Nanobody design against a Cellulosimicrobium carbohydrate-binding domain-containing protein

The nanobody covers a surface of largely hydrophobic strands and adjoining loops, dotted with acidic side chains and an arginine. This surface belongs to a carbohydrate-binding domain-containing protein from Cellulosimicrobium sp. CUA-896, and the sequence used may be a single domain of it. All structures and binding changes described here are computed, with nothing measured in the lab.

Target: MTSHAADGIVSKDGLVIAGGDLTVDAGDDGVRGKDYLVVTGGTLDVTAAADGLKSTEDGDEALGFVDLRGGSVTITSGDDGVQAVTDVIVSGGTLDVVAAGGAGETVADDASAKGLKGDVGVVVGDDAAVTVDAADDGLHANGAVAISGGSVSLASGTTACTPTAT

Starting nanobody: QVQLVESGGGLVQPGGSLRLSCAASGSISFINLMGWYRQAPGEQRESVASMYSNKHIFYADSVKGRFTISRDNAKNTVALQMNSLKPEDTAVYYCHALVRSGGSLSEYWGQGTQVTVSS

In silico complex, binder last:
Amino acid sequence: MTSHAADGIVSKDGLVIAGGDLTVDAGDDGVRGKDYLVVTGGTLDVTAAADGLKSTEDGDEALGFVDLRGGSVTITSGDDGVQAVTDVIVSGGTLDVVAAGGAGETVADDASAKGLKGDVGVVVGDDAAVTVDAADDGLHANGAVAISGGSVSLASGTTACTPTAT
Amino acid sequence: QVQLVESGGGLVQPGGSLRLSCAASGSISFINLMGWYRQAPGEQRESVASMYSNKHIFYADSVKGRFTISRDNAKNTVALQMNSLKPEDTAVYYCHALVRSGGSLSEYWGQGTQVTVSS
Repeated sequence: MTSHAADGIVSKDGLVIAGGDLTVDAGDDGVRGKDYLVVTGGTLDVTAAADGLKSTEDGDEALGFVDLRGGSVTITSGDDGVQAVTDVIVSGGTLDVVAAGGAGETVADDASAKGLKGDVGVVVGDDAAVTVDAADDGLHANGAVAISGGSVSLASGTTACTPTAT
Repeated sequence: QVQLVESGGGLVQPGGSLRLSCAASGSISFINLMGWYRQAPGEQRESVASMYSNKHIFYADSVKGRFTISRDNAKNTVALQMNSLKPEDTAVYYCHALVRSGGSLSEYWGQGTQVTVSS
């Protein structure tokens, strides 16, 4: 699936990608699920002018998350790679993010340009393989970053993990 | 911190049933997700079934229609009813949870329980 409109794939509720070979080229956000965005399998290749993957529900602590559980996800974003108003969770699979051109790029004054940005938390699980190359922070949470295991490689223009991972 | 304790594994004949249970204990504000993974010898660990706090459920294709996940939020438990078991379901089954404790969300695993399906 290829989109040249503002947002690529949008759900006003939850969005689940369970398989397939999806290519998204979006003029704004790549893939957005309001209540949640979950990827369980398949190959997802996202190029987005703004955020790559996004979840926006801020009225319920049980929602507004992105959970990448499996599959192969590649993101090239103009701003954040993955953004969630609660948590960004990478519990399995392979995730490769280049945000805002990567660590060598100048961050615009109004840009976030983070690899993974969770307003509450960022969690990388034992079974995940994560590579991030971000113009600003690699992993960013307003609460906590937790890396329980997995393979994590971060390049950032500012700070690899904000706050320091536990 | 948080501990996950599984029970209910064992040896069963093909076509039989087992029920796995897992209880979470410790400093728990909120459980985002509870579920089950499994790992057979020589294979990568795979998700079997998971239930988010919003009641959304995921099943692996290989178990749909045969396995049923349920949660009891008051007891912080998750169960997996496994029916019509096949030799291919033989694996160590691990309880898995994403738990918020204080402000932090973290991943936790149980010790695993063996399920063996053999004639």

Residues are numbered sequentially along each chain, not by an antibody scheme. Each trial alters the working design, the best one so far, which at first is the starting nanobody.

1. N32I weakens the modelled interaction and is set aside. Asn32 in CDR1 only grazes target Phe65 and Ile89, and isoleucine merely brushes target Asp87. Binder Tyr52 also loses its packing against target Val38, as does binder Leu105 against target Ile89, so the swap seems to disturb other contacts while adding little.

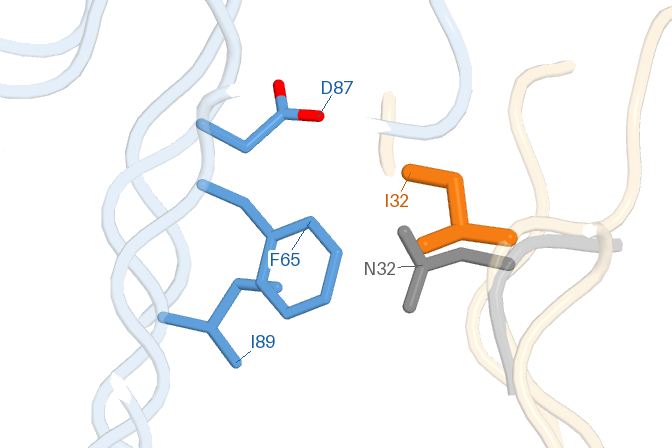
N32I, with the old side chain gray, the new one orange, and target Phe65, Asp87 and Ile89 blue. Each close-up shows one of several predicted models, with close polar atoms joined by dashes; some don't hold up in repeat predictions, and the text doesn't count them.

2. With S104V, the modelled interaction gets stronger, and the swap joins the working design. Ser104 in CDR3 hardly reaches target Ala144, whereas valine rests against it. A small nonpolar side chain is probably a better partner than a hydroxyl for the alanine's methyl group.

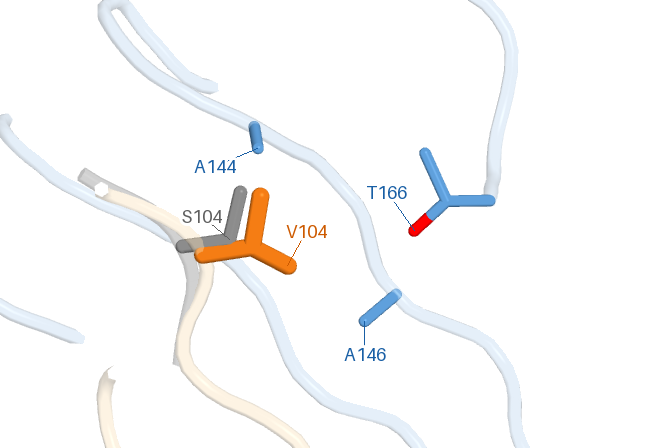
S104V beside target Ala144, Ala146 and Thr166.

3. Y52W makes the modelled interaction much weaker and is dropped. Tyr52 in CDR2 lies against target Val38, Phe65 and Asp67 and hydrogen-bonds to that aspartate. Tryptophan keeps the packing and extends it to target Arg69, but lacks the hydrogen bond. The missing bond, the larger ring or both may be responsible.

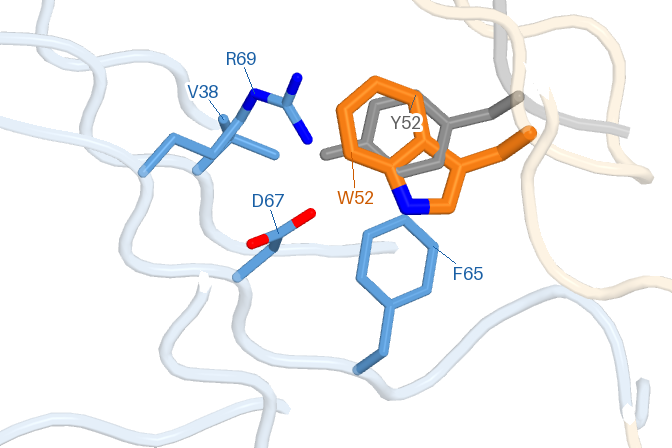
Y52W among target Val38, Phe65, Asp67 and Arg69.

4. N32R gives a much stronger modelled interaction and is carried forward. Where asparagine made only glancing contact, arginine packs against target Phe65 and Ile89, hydrogen-bonds to target Thr86 and the backbone of Glu61 and Ala62, and forms a salt bridge with target Asp87. Binder Tyr52 also gains a hydrogen bond to target Arg69. Arginine appears to fit because its long stem can cross hydrophobic surface while its charged tip reaches oxygen atoms beyond.

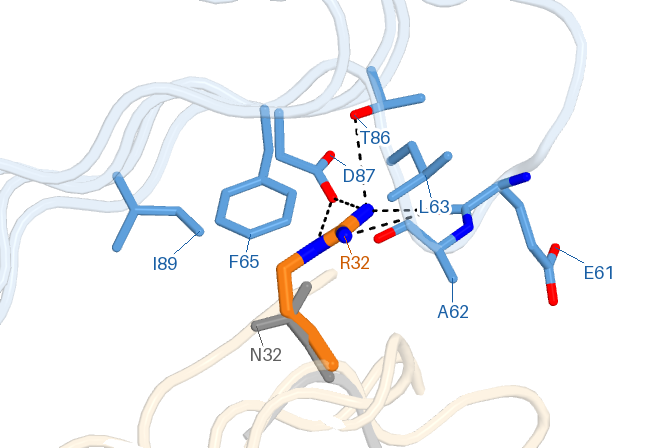
N32R with target Glu61, Ala62, Phe65, Thr86, Asp87 and Ile89.

5. S50W/Y52V leaves the modelled interaction weaker, and neither swap is kept. In CDR2, Trp50 trades serine's hydrogen bond to target Arg69 for packing against target Thr40 and Arg69. Val52 retains only target Phe65 from among tyrosine's partners. Several surrounding contacts also rearrange, and the effects of the two swaps cannot be separated.

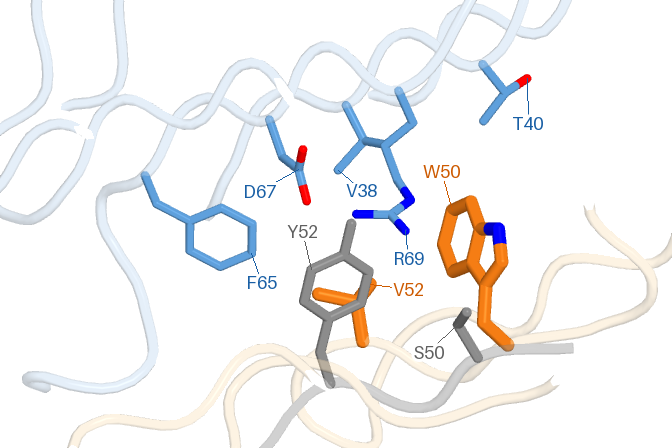
S50W/Y52V with target Val38, Thr40, Phe65, Asp67 and Arg69.

6. After Y52T, the modelled interaction is far weaker, so tyrosine stays. Threonine just skims target Phe65, giving up the ring's packing and the hydrogen bonds to target Asp67 and Arg69. Nearby, binder Asn54 loses contact with target Tyr36 and Leu63. Threonine has a hydroxyl too, but is presumably too short to place it where tyrosine does.

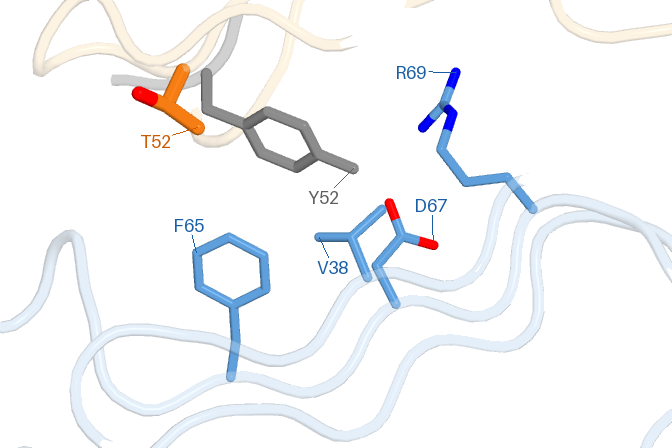
Y52T facing target Val38, Phe65, Asp67 and Arg69.

7. Y52K/L105N sharply weakens the modelled interaction and is discarded. The swaps remove the binder's Tyr52 ring and its CDR3 Leu105, which sits against target Asp87, Ile89 and Val123. The variant cannot be placed reliably on the target, so its new contacts are unknown. Losing both packing groups is a plausible cause.

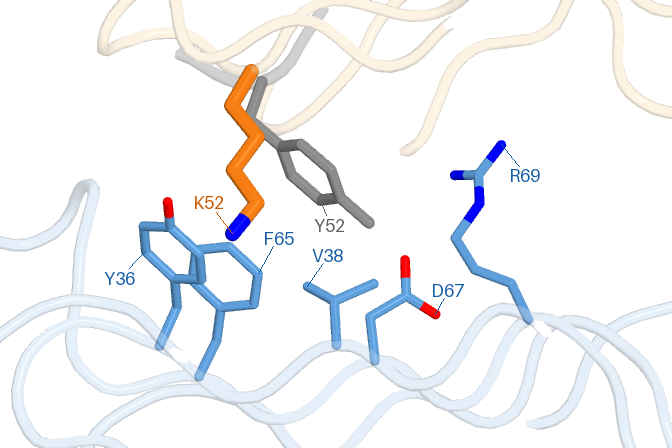
Y52K laid onto the earlier design's pose, with target Tyr36, Val38, Phe65, Asp67 and Arg69.

8. With L105R, the modelled interaction becomes much weaker, and leucine is retained. Arginine forms salt bridges with target Glu61 and Asp87 and touches target Val120, but abandons target Ile89 and Val123. Binder Arg100 meanwhile loses its own bridge to target Asp87. The new charge pairs apparently cannot repay the loss of hydrophobic packing and an existing bridge.

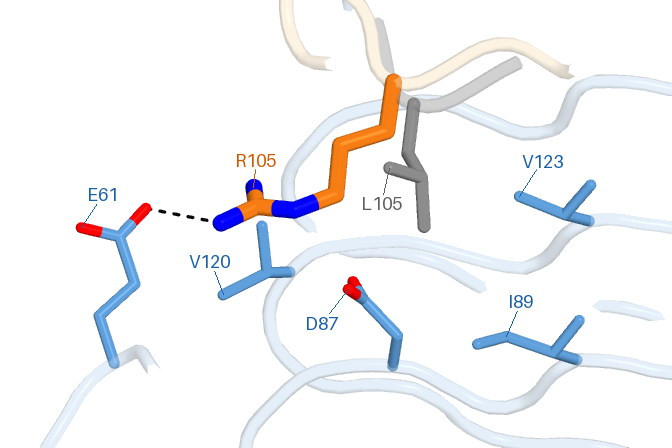
L105R near target Glu61, Asp87, Ile89, Val120 and Val123.

9. R32H/Y52I produces a far weaker modelled interaction and is not adopted. Binder His32 still packs against target Phe65 and Ile89 and now hydrogen-bonds to target Asp67, but arginine's salt bridge and hydrogen bonds to the target loops are gone. Binder Ile52 contacts target Phe65 and Arg69 without tyrosine's hydrogen bonds. Either swap, or both, could account for the decline.

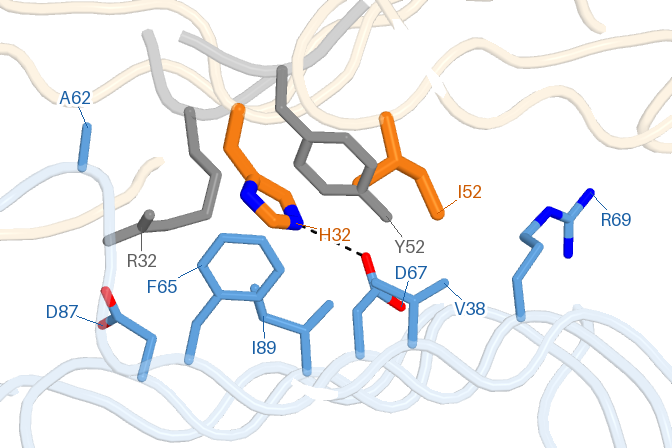
R32H/Y52I with target Val38, Ala62, Phe65, Asp67, Arg69, Asp87 and Ile89.

10. F58S leaves the modelled interaction essentially unchanged, and the working design stands. Phe58 in CDR2 covers target Val16, Val38 and Thr40, while serine scarcely reaches Thr40. Target Arg69 loses hydrogen bonds with binder Ser50 and Tyr52 and gains one with binder Tyr37. The ring's packing seems dispensable, unless this rearrangement compensates for it.

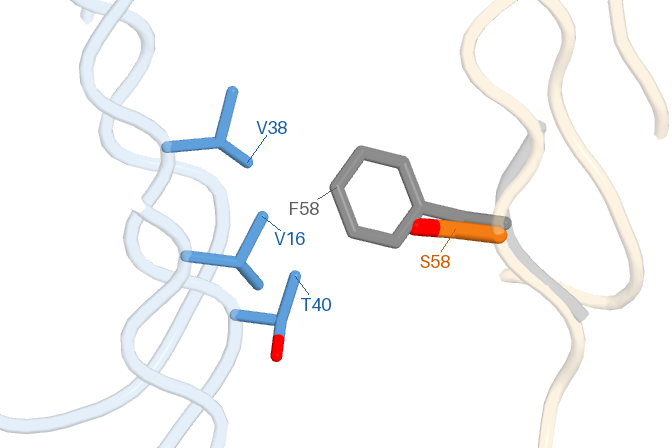
F58S opposite target Val16, Val38 and Thr40.

11. N54Y makes the modelled interaction weaker, so asparagine remains at this CDR2 position. Both side chains lean on target Tyr36 and Leu63, and the contacts do not explain the difference.

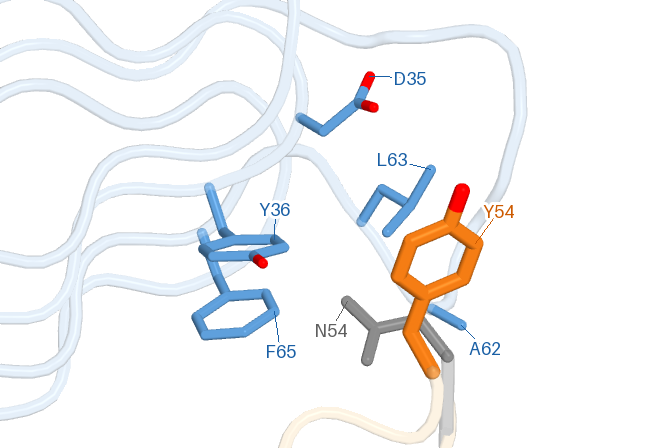
N54Y beside target Asp35, Tyr36, Ala62, Leu63 and Phe65.

12. Under L33N/S53T, the modelled interaction holds about steady, and the pair is not taken up. Position 33 in CDR1 grazes target Arg69 either way, with asparagine also brushing target Asp67. Position 53 in CDR2 stays at the edge of target Ala62. Binder Asn54 gains packing against that alanine, while binder Ser50 loses its hydrogen bond to target Arg69. Such marginal contacts at the swapped positions are consistent with little effect.

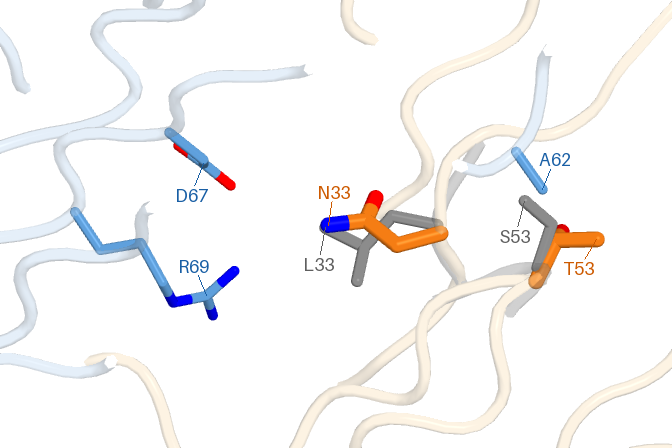
L33N/S53T near target Ala62, Asp67 and Arg69.

13. F58I/V99I strengthens the modelled interaction, and both swaps enter the working design. Binder Ile58 keeps contact with target Thr40 and exchanges target Val16 and Val38 for Arg69. Position 99 in CDR3 has no consistent target contact before or after. Binder Tyr52 loses its hydrogen bond to target Arg69, and binder Asn54 its packing against target Tyr36. The gain might reflect a better fit at 58 or an indirect effect on CDR3 shape, but neither swap is tested alone.

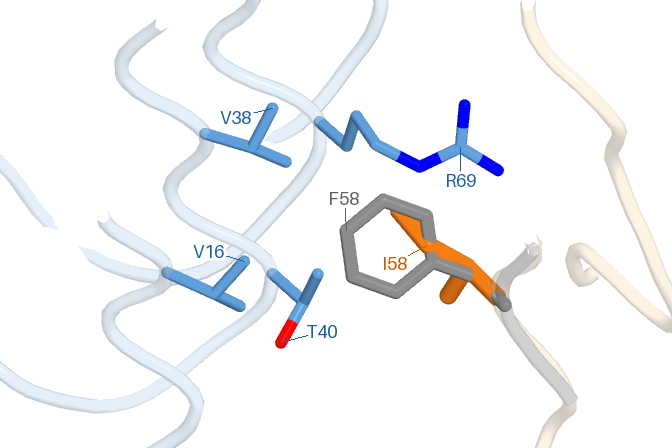
F58I with target Val16, Val38, Thr40 and Arg69.

14. F30W/I58R greatly weakens the modelled interaction and is rejected. In the working design, Phe30 in CDR1 rests on target Glu61 and Ala62, and binder Ile58 on target Thr40 and Arg69. No trustworthy pose emerges for the variant. Extra bulk at 30, or a positive charge beside target Arg69, could be at fault, though both explanations are conjecture.

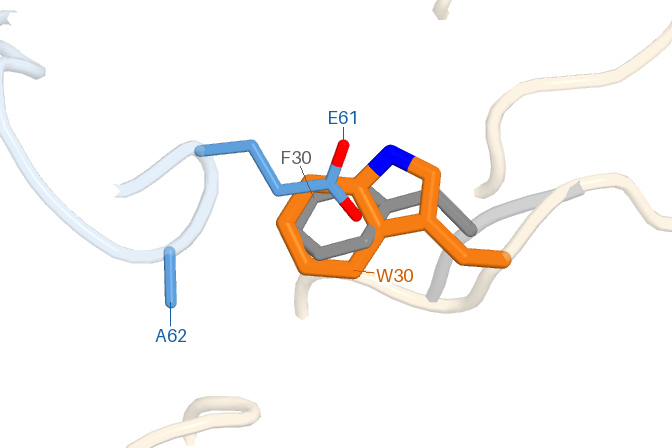
F30W laid onto the earlier design's pose, with target Glu61 and Ala62.

15. L105D yields a much weaker modelled interaction, so leucine stays. Aspartate loses the packing against target Ile89 and Val123 and puts a negative charge close to target Asp87. Among other shifts, binder Arg32 also loses contact with target Ile89. Repulsion probably compounds the loss of hydrophobic cover, a loss shared with L105R.

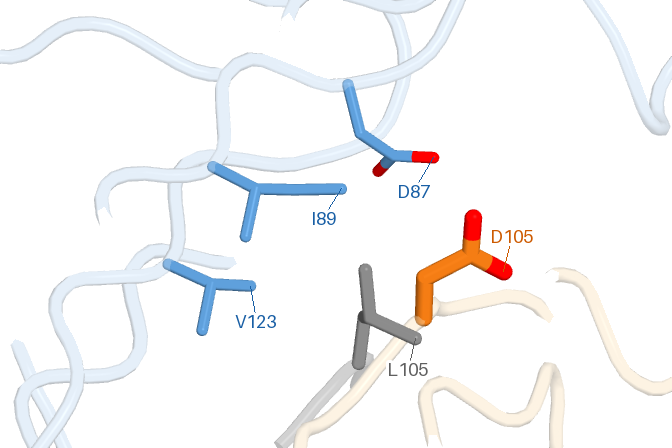
L105D beside target Asp87, Ile89 and Val123.

The best design is the one reached in trial 13. It carries N32R/F58I/V99I/S104V, its interface is predicted with confidence, and its modelled interaction is much stronger than that of the starting nanobody.

Final nanobody: QVQLVESGGGLVQPGGSLRLSCAASGSISFIRLMGWYRQAPGEQRESVASMYSNKHIIYADSVKGRFTISRDNAKNTVALQMNSLKPEDTAVYYCHALIRSGGVLSEYWGQGTQVTVSS

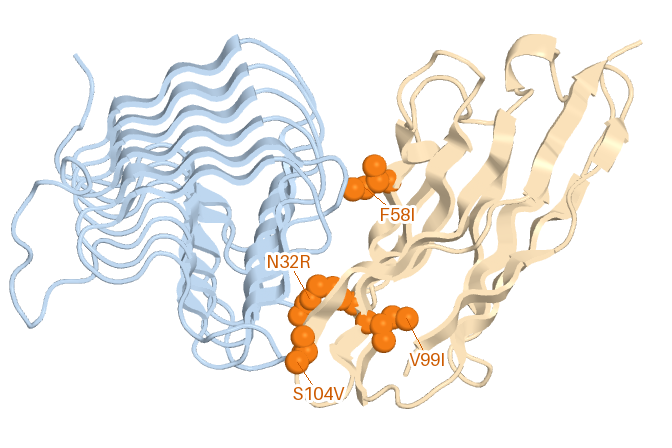
The whole final complex, with the target pale blue, the binder pale orange, and side chains that differ from the start as orange spheres.

Against this target, the predictions favor a binder built around Arg32, Tyr52 and Leu105. Arginine at 32 combines packing against target Phe65 and Ile89 with hydrogen bonds to the loops and a salt bridge to target Asp87. Tyrosine at 52 covers target Val38 and Phe65 while bonding to Asp67, and every variant that replaces it has a weaker modelled interaction. Position 105 appears to need a hydrophobic side chain against target Ile89 and Val123.

Around this core, the predictions favor a small nonpolar residue at binder position 104, facing target Ala144, and isoleucines at 58 and 99 as a pair. Framework Arg45 and Trp109 engage target Asp126, and binder Ser47 and Ser50 hydrogen-bond to target Arg69, though none of these is tested alone. Binder positions 33 and 53 tolerate the modest changes tried.

The changes to avoid are a shorter or bulkier residue at binder position 52, either charge at 105, isoleucine at 32, tyrosine at 54, and the F30W/I58R combination. Although the surface is acidic, added positive charge is predicted to help where it brings packing with it, and to hurt where it displaces hydrophobic contacts and an existing salt bridge.